User: The target is a pyrin domain-containing protein from Salmoninae.

Target sequence: MIIVVFHCLDVSRSYNAWIGILRRLLATLEELVTDELKMFQWFLNQNVLEGFSSIPSSRLENADRQDTVDKMVETYGPEGAVKISLEILRKMDQNNLAENLIICP

Starting nanobody, numbered sequentially along the chain: QVQLQESGGGLVQAGGSLRLSCAASGSISSFNYMGWYRQAPGKLRELVAAIFRNGGAYYADSVKGRFTISRDNAKNTVYLQMNSLKAEDTAVYYCNAVRRIRGVRYPYWGQGTQVTVSS

Reply: Every structure and change in binding described here is predicted, not measured.

User: The first mutant pairs F52L with R102G. The binder's Phe52, in CDR2, rests against the target's Met39, Phe43 and Met92, while Arg102, in CDR3, only grazes target Asn96. Does this represent a predicted improvement in binding?

Reply: No, a large regression, with no reliable placement on the target. Leucine may fill that hydrophobic patch less well than a ring, though glycine could also loosen CDR3.

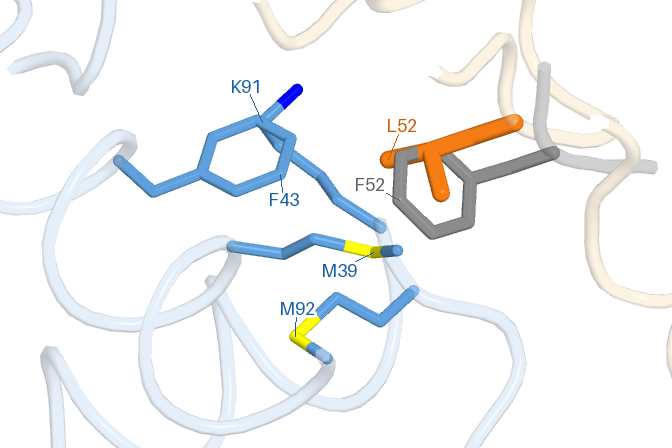
F52L near target Met39, Phe43 and Met92, with the old side chain gray, the new one orange and target residues blue. Dashes in these pictures mark polar contacts in a single prediction; a bond that most other predictions lack is treated as absent in the text.

User: The binder's Tyr33, in CDR1, hydrogen-bonds to target Glu36 and touches Met39; its Arg53, in CDR2, forms a salt bridge with target Asp93. Is predicted binding gained or reduced with Y33F and R53E?

Reply: Sharply reduced, and the pose is uncertain. Phenylalanine lacks the hydroxyl for Glu36, and glutamate would put a negative charge beside Asp93. Either could be responsible.

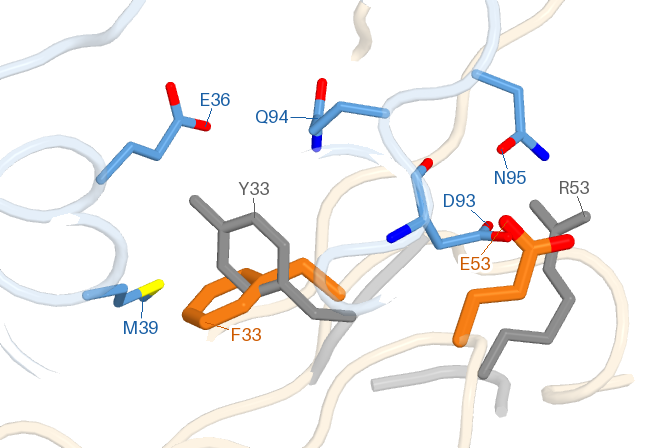
Y33F and R53E laid onto the earlier pose, near target Glu36, Met39 and Asp93.

User: The binder's Asn32, in CDR1, hydrogen-bonds to target Asp93, and its Asn54, in CDR2, to the backbone of target Arg90 and Lys91. Is modelled binding impaired by N32V with N54Q?

Reply: Yes, severely, and no dependable pose emerges. Valine's side chain cannot hydrogen-bond, and glutamine may be too long for a spot so near the target's backbone.

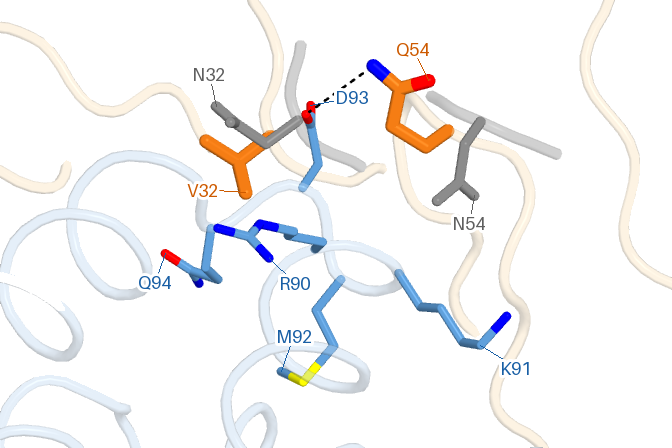
N32V and N54Q near target Arg90, Lys91 and Asp93.

User: The binder's Tyr58, in CDR2, lies against target Met39 and Trp42. Its Arg105, in CDR3, touches target Val33 and forms a salt bridge with Glu36. Is Y58V with R105M a predicted improvement over the running best?

Reply: No, it's a long step backward, without a trustworthy pose. The mutant gives up both a broad aromatic surface and a charge that complements Glu36, and their effects can't be separated.

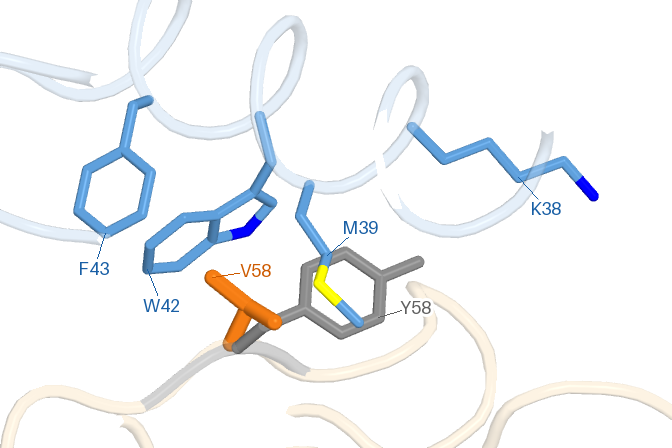
Y58V laid onto the earlier pose, near target Met39 and Trp42.

User: Y58I replaces that same ring beside target Met39 and Trp42, and R102T replaces the arginine skimming target Asn96. Does this mutant improve computed binding?

Reply: No, a regression, and its placement is unclear. Since Arg102 makes so little contact, the lost ring is the likelier cause.

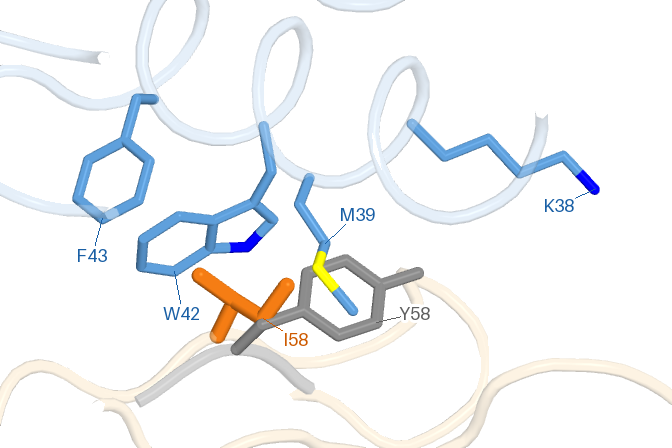
Y58I near target Met39 and Trp42.

User: Y33F again removes the hydroxyl that meets target Glu36, now with R53K at the salt bridge to target Asp93. Is predicted binding gained or reduced?

Reply: Greatly reduced, with no settled pose. Keeping a positive charge at 53 isn't enough in this pairing. The hydroxyl may matter, or arginine's reach and forked tip, or both.

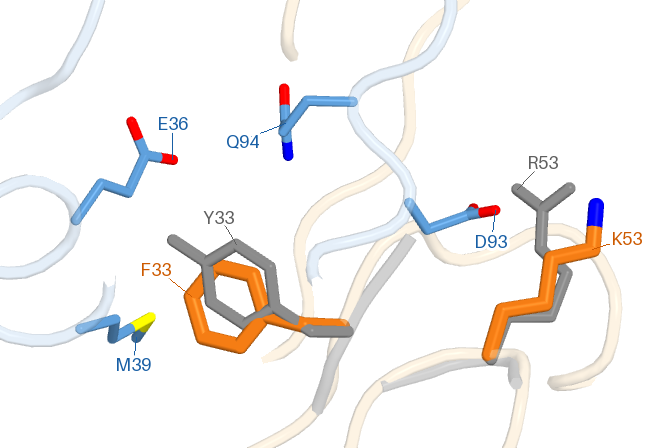
Y33F and R53K laid onto the earlier pose, near target Glu36, Met39 and Asp93.

User: Is modelled binding impaired by Y58L with R102G, replacing the tyrosine on target Met39 and Trp42 and the arginine near target Asn96?

Reply: Yes, heavily, and the pose is again unreliable. Valine, isoleucine and leucine all fare poorly at 58, suggesting that Trp42 prefers a flat ring, although each comes with a second substitution.

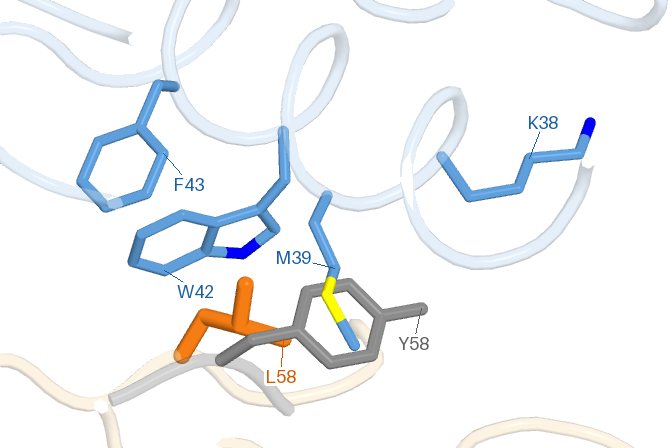
Y58L near target Met39 and Trp42.

User: F52Y adds a hydroxyl to the ring on target Met39, Phe43 and Met92. Y59W enlarges a CDR2 residue that just brushes target Trp42. Is this a predicted improvement over the running best?

Reply: No, it's a major step backward, with no convincing placement. The hydroxyl may be unwelcome in that nonpolar patch, or tryptophan may crowd its surroundings.

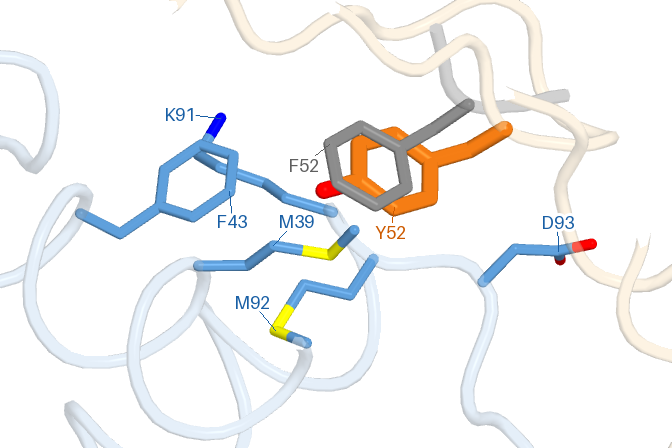
F52Y near target Met39, Phe43 and Met92.

User: The binder's Gly56, in CDR2, has no consistent target contact. Its Arg100, in CDR3, forms a salt bridge with target Glu36, hydrogen-bonds to Gln94 and touches Leu97. Does G56N with R100Y improve predicted binding?

Reply: Yes, an improvement, and this becomes the running best. Asn56 lies against target Lys91 and hydrogen-bonds to its backbone, while Tyr100 hydrogen-bonds to Glu36 and leans on Gln94. The backbone of binder Tyr59 gains a hydrogen bond to target Trp42, though Asn32 loses a bond to Asp93 and Asn54 its packing against Lys91. The new contacts plausibly outweigh the losses, but neither substitution can be credited alone.

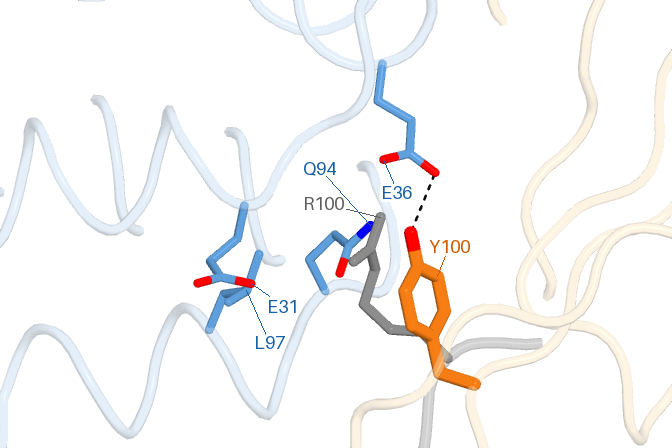
R100Y near target Glu36, Gln94 and Leu97.

User: On that new background, F52D replaces the ring on target Met39, Phe43 and Met92, and N54L the amide bonded to the backbone of target Arg90 and Lys91. Is computed binding gained or reduced?

Reply: Drastically reduced, and the complex has no clear arrangement. Burying aspartate among hydrophobic residues is probably costly, and leucine offers the backbone no polar partner.

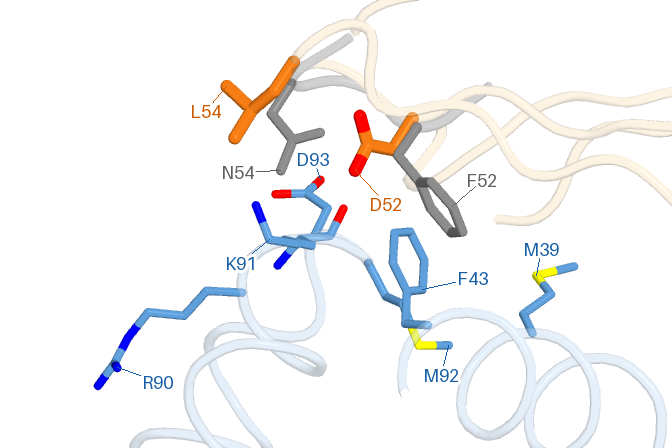
F52D and N54L laid onto the earlier pose, near target Met39, Phe43, Arg90, Lys91 and Met92.

User: The binder's Tyr58 still rests on target Met39 and Trp42, and Tyr59 bonds to Trp42 through its backbone. Is modelled binding impaired by Y58F with Y59Q?

Reply: Not at all; it's enhanced, and both substitutions join the running best. Phe58 keeps the same packing and Gln59 the same backbone bond, so the contacts don't explain the gain. They do suggest that position 58 needs its ring but not its hydroxyl.

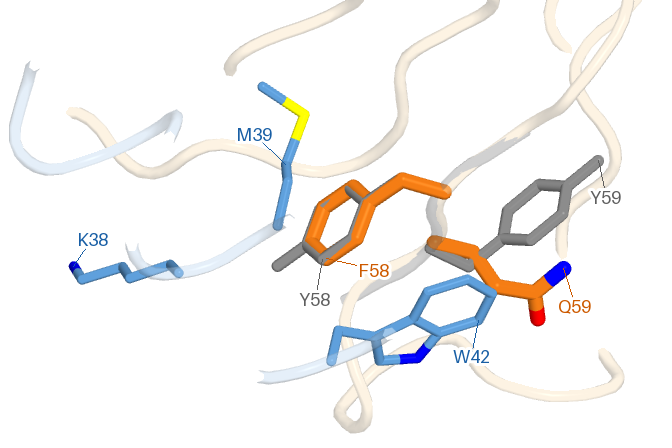
Y58F and Y59Q near target Met39 and Trp42.

User: Y33N shortens the residue touching target Glu36 and Met39, and F52I replaces the ring on target Met39, Phe43 and Met92. Is this a predicted improvement over the running best?

Reply: No, it falls far behind and lacks a credible pose. Asparagine may not reach Glu36, and isoleucine may match the hydrophobic patch poorly. Both positions also lose an aromatic contact with Met39.

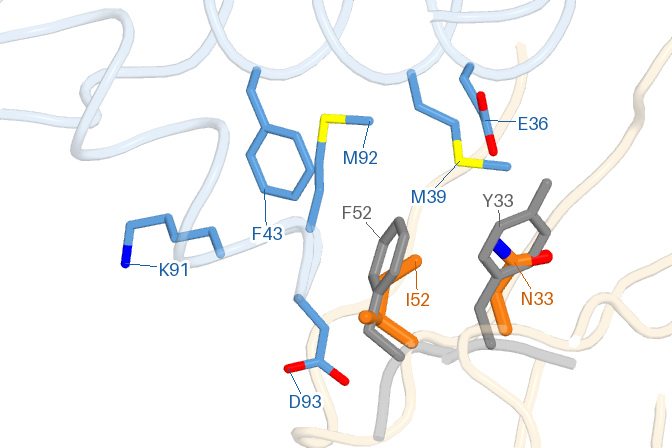
Y33N and F52I near target Glu36, Met39, Phe43 and Met92.

User: The binder's Tyr100 hydrogen-bonds to target Glu36, while Arg105 forms a salt bridge with it and touches target Val33. Does Y100K with R105Q improve computed binding?

Reply: No, a regression. Lys100 takes up a salt bridge with Glu36 and hydrogen-bonds to target Gln94 and the backbone of Glu31. Gln105 keeps the Val33 contact and hydrogen-bonds to Glu36, but binder Tyr33 loses its bond to that glutamate. The original arrangement around Glu36 seems to suit it better, despite the new polar contacts.

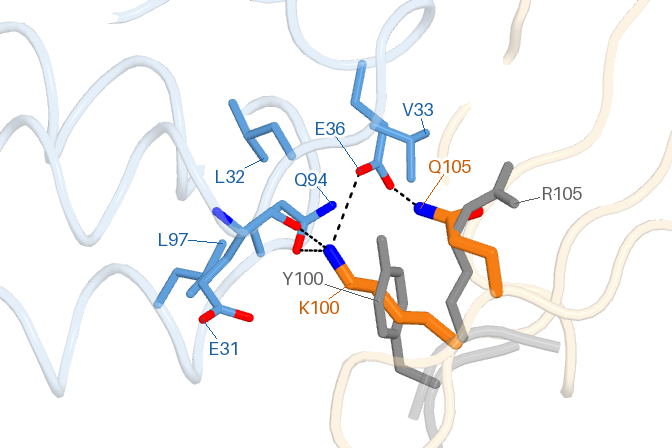
Y100K and R105Q near target Glu31, Val33, Glu36 and Gln94.

User: In CDR2, Asn54 bonds to the backbone of target Arg90 and Lys91, and Ala57 scarcely reaches target Trp42 and Phe43. Is predicted binding gained or reduced with N54T and A57F?

Reply: Gained, so both are carried forward. Thr54 keeps the bond to Lys91's backbone and nestles against Lys91 and Asp93, while Phe57 settles against Trp42. Binder Asn32 regains its bond to Asp93 and Ala50 meets target Met39, although Asn56 loses its bond to Lys91. A compact polar residue and an added ring probably make a closer fit, with their shares unknown.

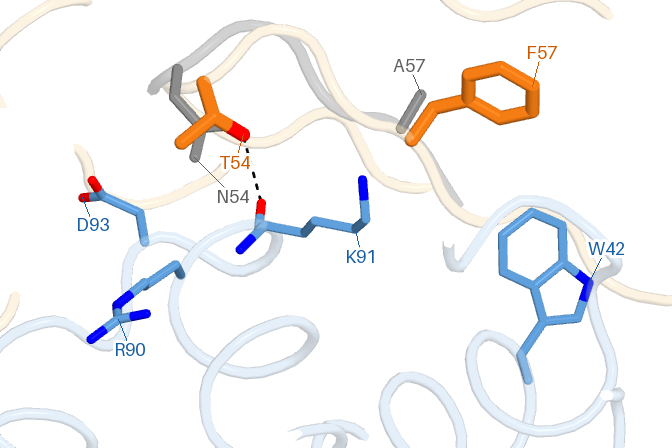
N54T and A57F near target Trp42, Arg90, Lys91 and Asp93.

User: Neither Ser30 in CDR1 nor Ile101 in CDR3 makes lasting contact with the target. Is modelled binding impaired by S30I with I101V?

Reply: No, it's preserved at about the same level, and the running best stands. Neither new side chain engages the target, which probably explains the indifference.

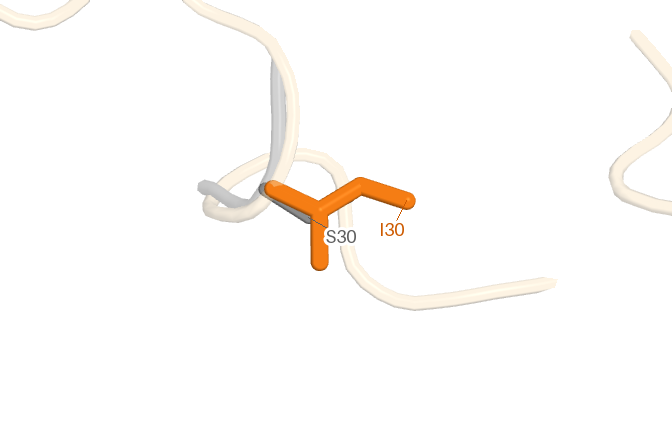
S30I, with no target residue close enough to be drawn.

User: Y33V replaces the tyrosine on target Glu36 and Met39, and G103T a CDR3 glycine at the fringe of target Asn96. Is this a predicted improvement over the running best?

Reply: No, it's a step backward. Val33 makes no stable contact with the target, Thr103 stays marginal, and binder Ala50 loses touch with Met39. Binder Asn32 now rests against Asp93 and Arg102's backbone bonds to Asn96, but these apparently can't make up for the missing tyrosine.

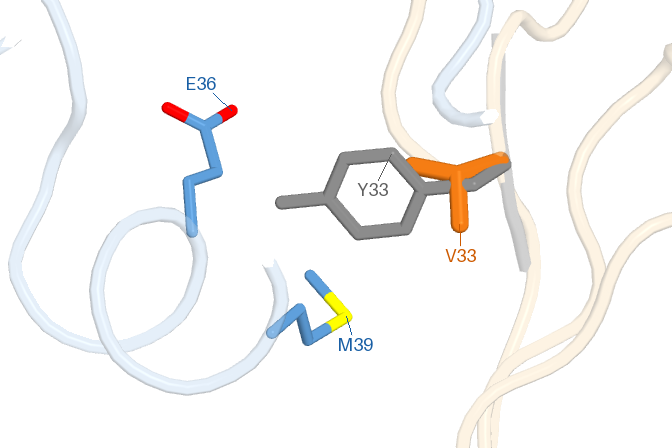
Y33V near target Glu36 and Met39.

User: Which design comes out best overall?

Reply: The one carrying N54T, G56N, A57F, Y58F, Y59Q and R100Y. It is predicted to bind far better than the start, with a confidently modelled interface.

Its sequence is: QVQLQESGGGLVQAGGSLRLSCAASGSISSFNYMGWYRQAPGKLRELVAAIFRTGNFFQADSVKGRFTISRDNAKNTVYLQMNSLKAEDTAVYYCNAVRYIRGVRYPYWGQGTQVTVSS

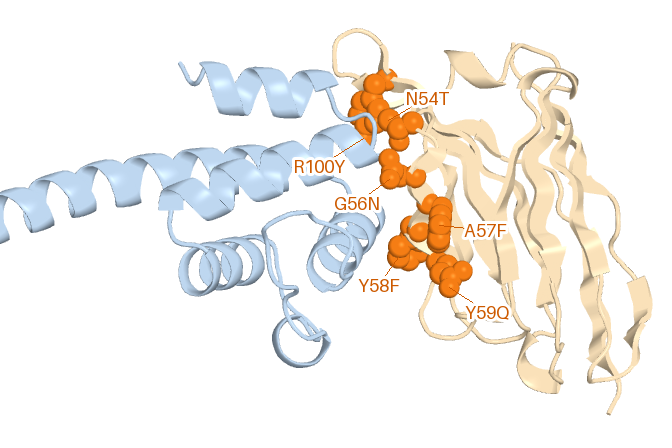
The whole final complex, with the target pale blue, the binder pale orange and side chains that differ from the start as orange spheres.

User: What does this target want from a binder?

Reply: The predictions favor aromatic cover for the target's Met39, Trp42, Phe43 and Met92, supplied by binder Phe52, Phe57 and Phe58. Framework Tyr37 and Leu47, never varied, meet target Asp35, with Leu47 and CDR2's Ala50 also touching Met39.

The target's acidic residues favor hydrogen-bond donors and positive charge: binder Tyr33, Tyr100 and Arg105 around Glu36, and Asn32 and Arg53 at Asp93. Near target Lys91, a compact polar residue such as threonine suits position 54, with Asn56 alongside. Position 59 bonds to Trp42 through its backbone and accepts glutamine.

Because substitutions come in pairs, individual preferences remain inferences. Still, the predictions argue against replacing Tyr33 or Phe52, even with similar rings, and against aliphatic residues at 58, glutamine or leucine at 54, and giving up Arg53 or Arg105. Negative charge facing Asp93 or the hydrophobic patch looks especially unfavorable.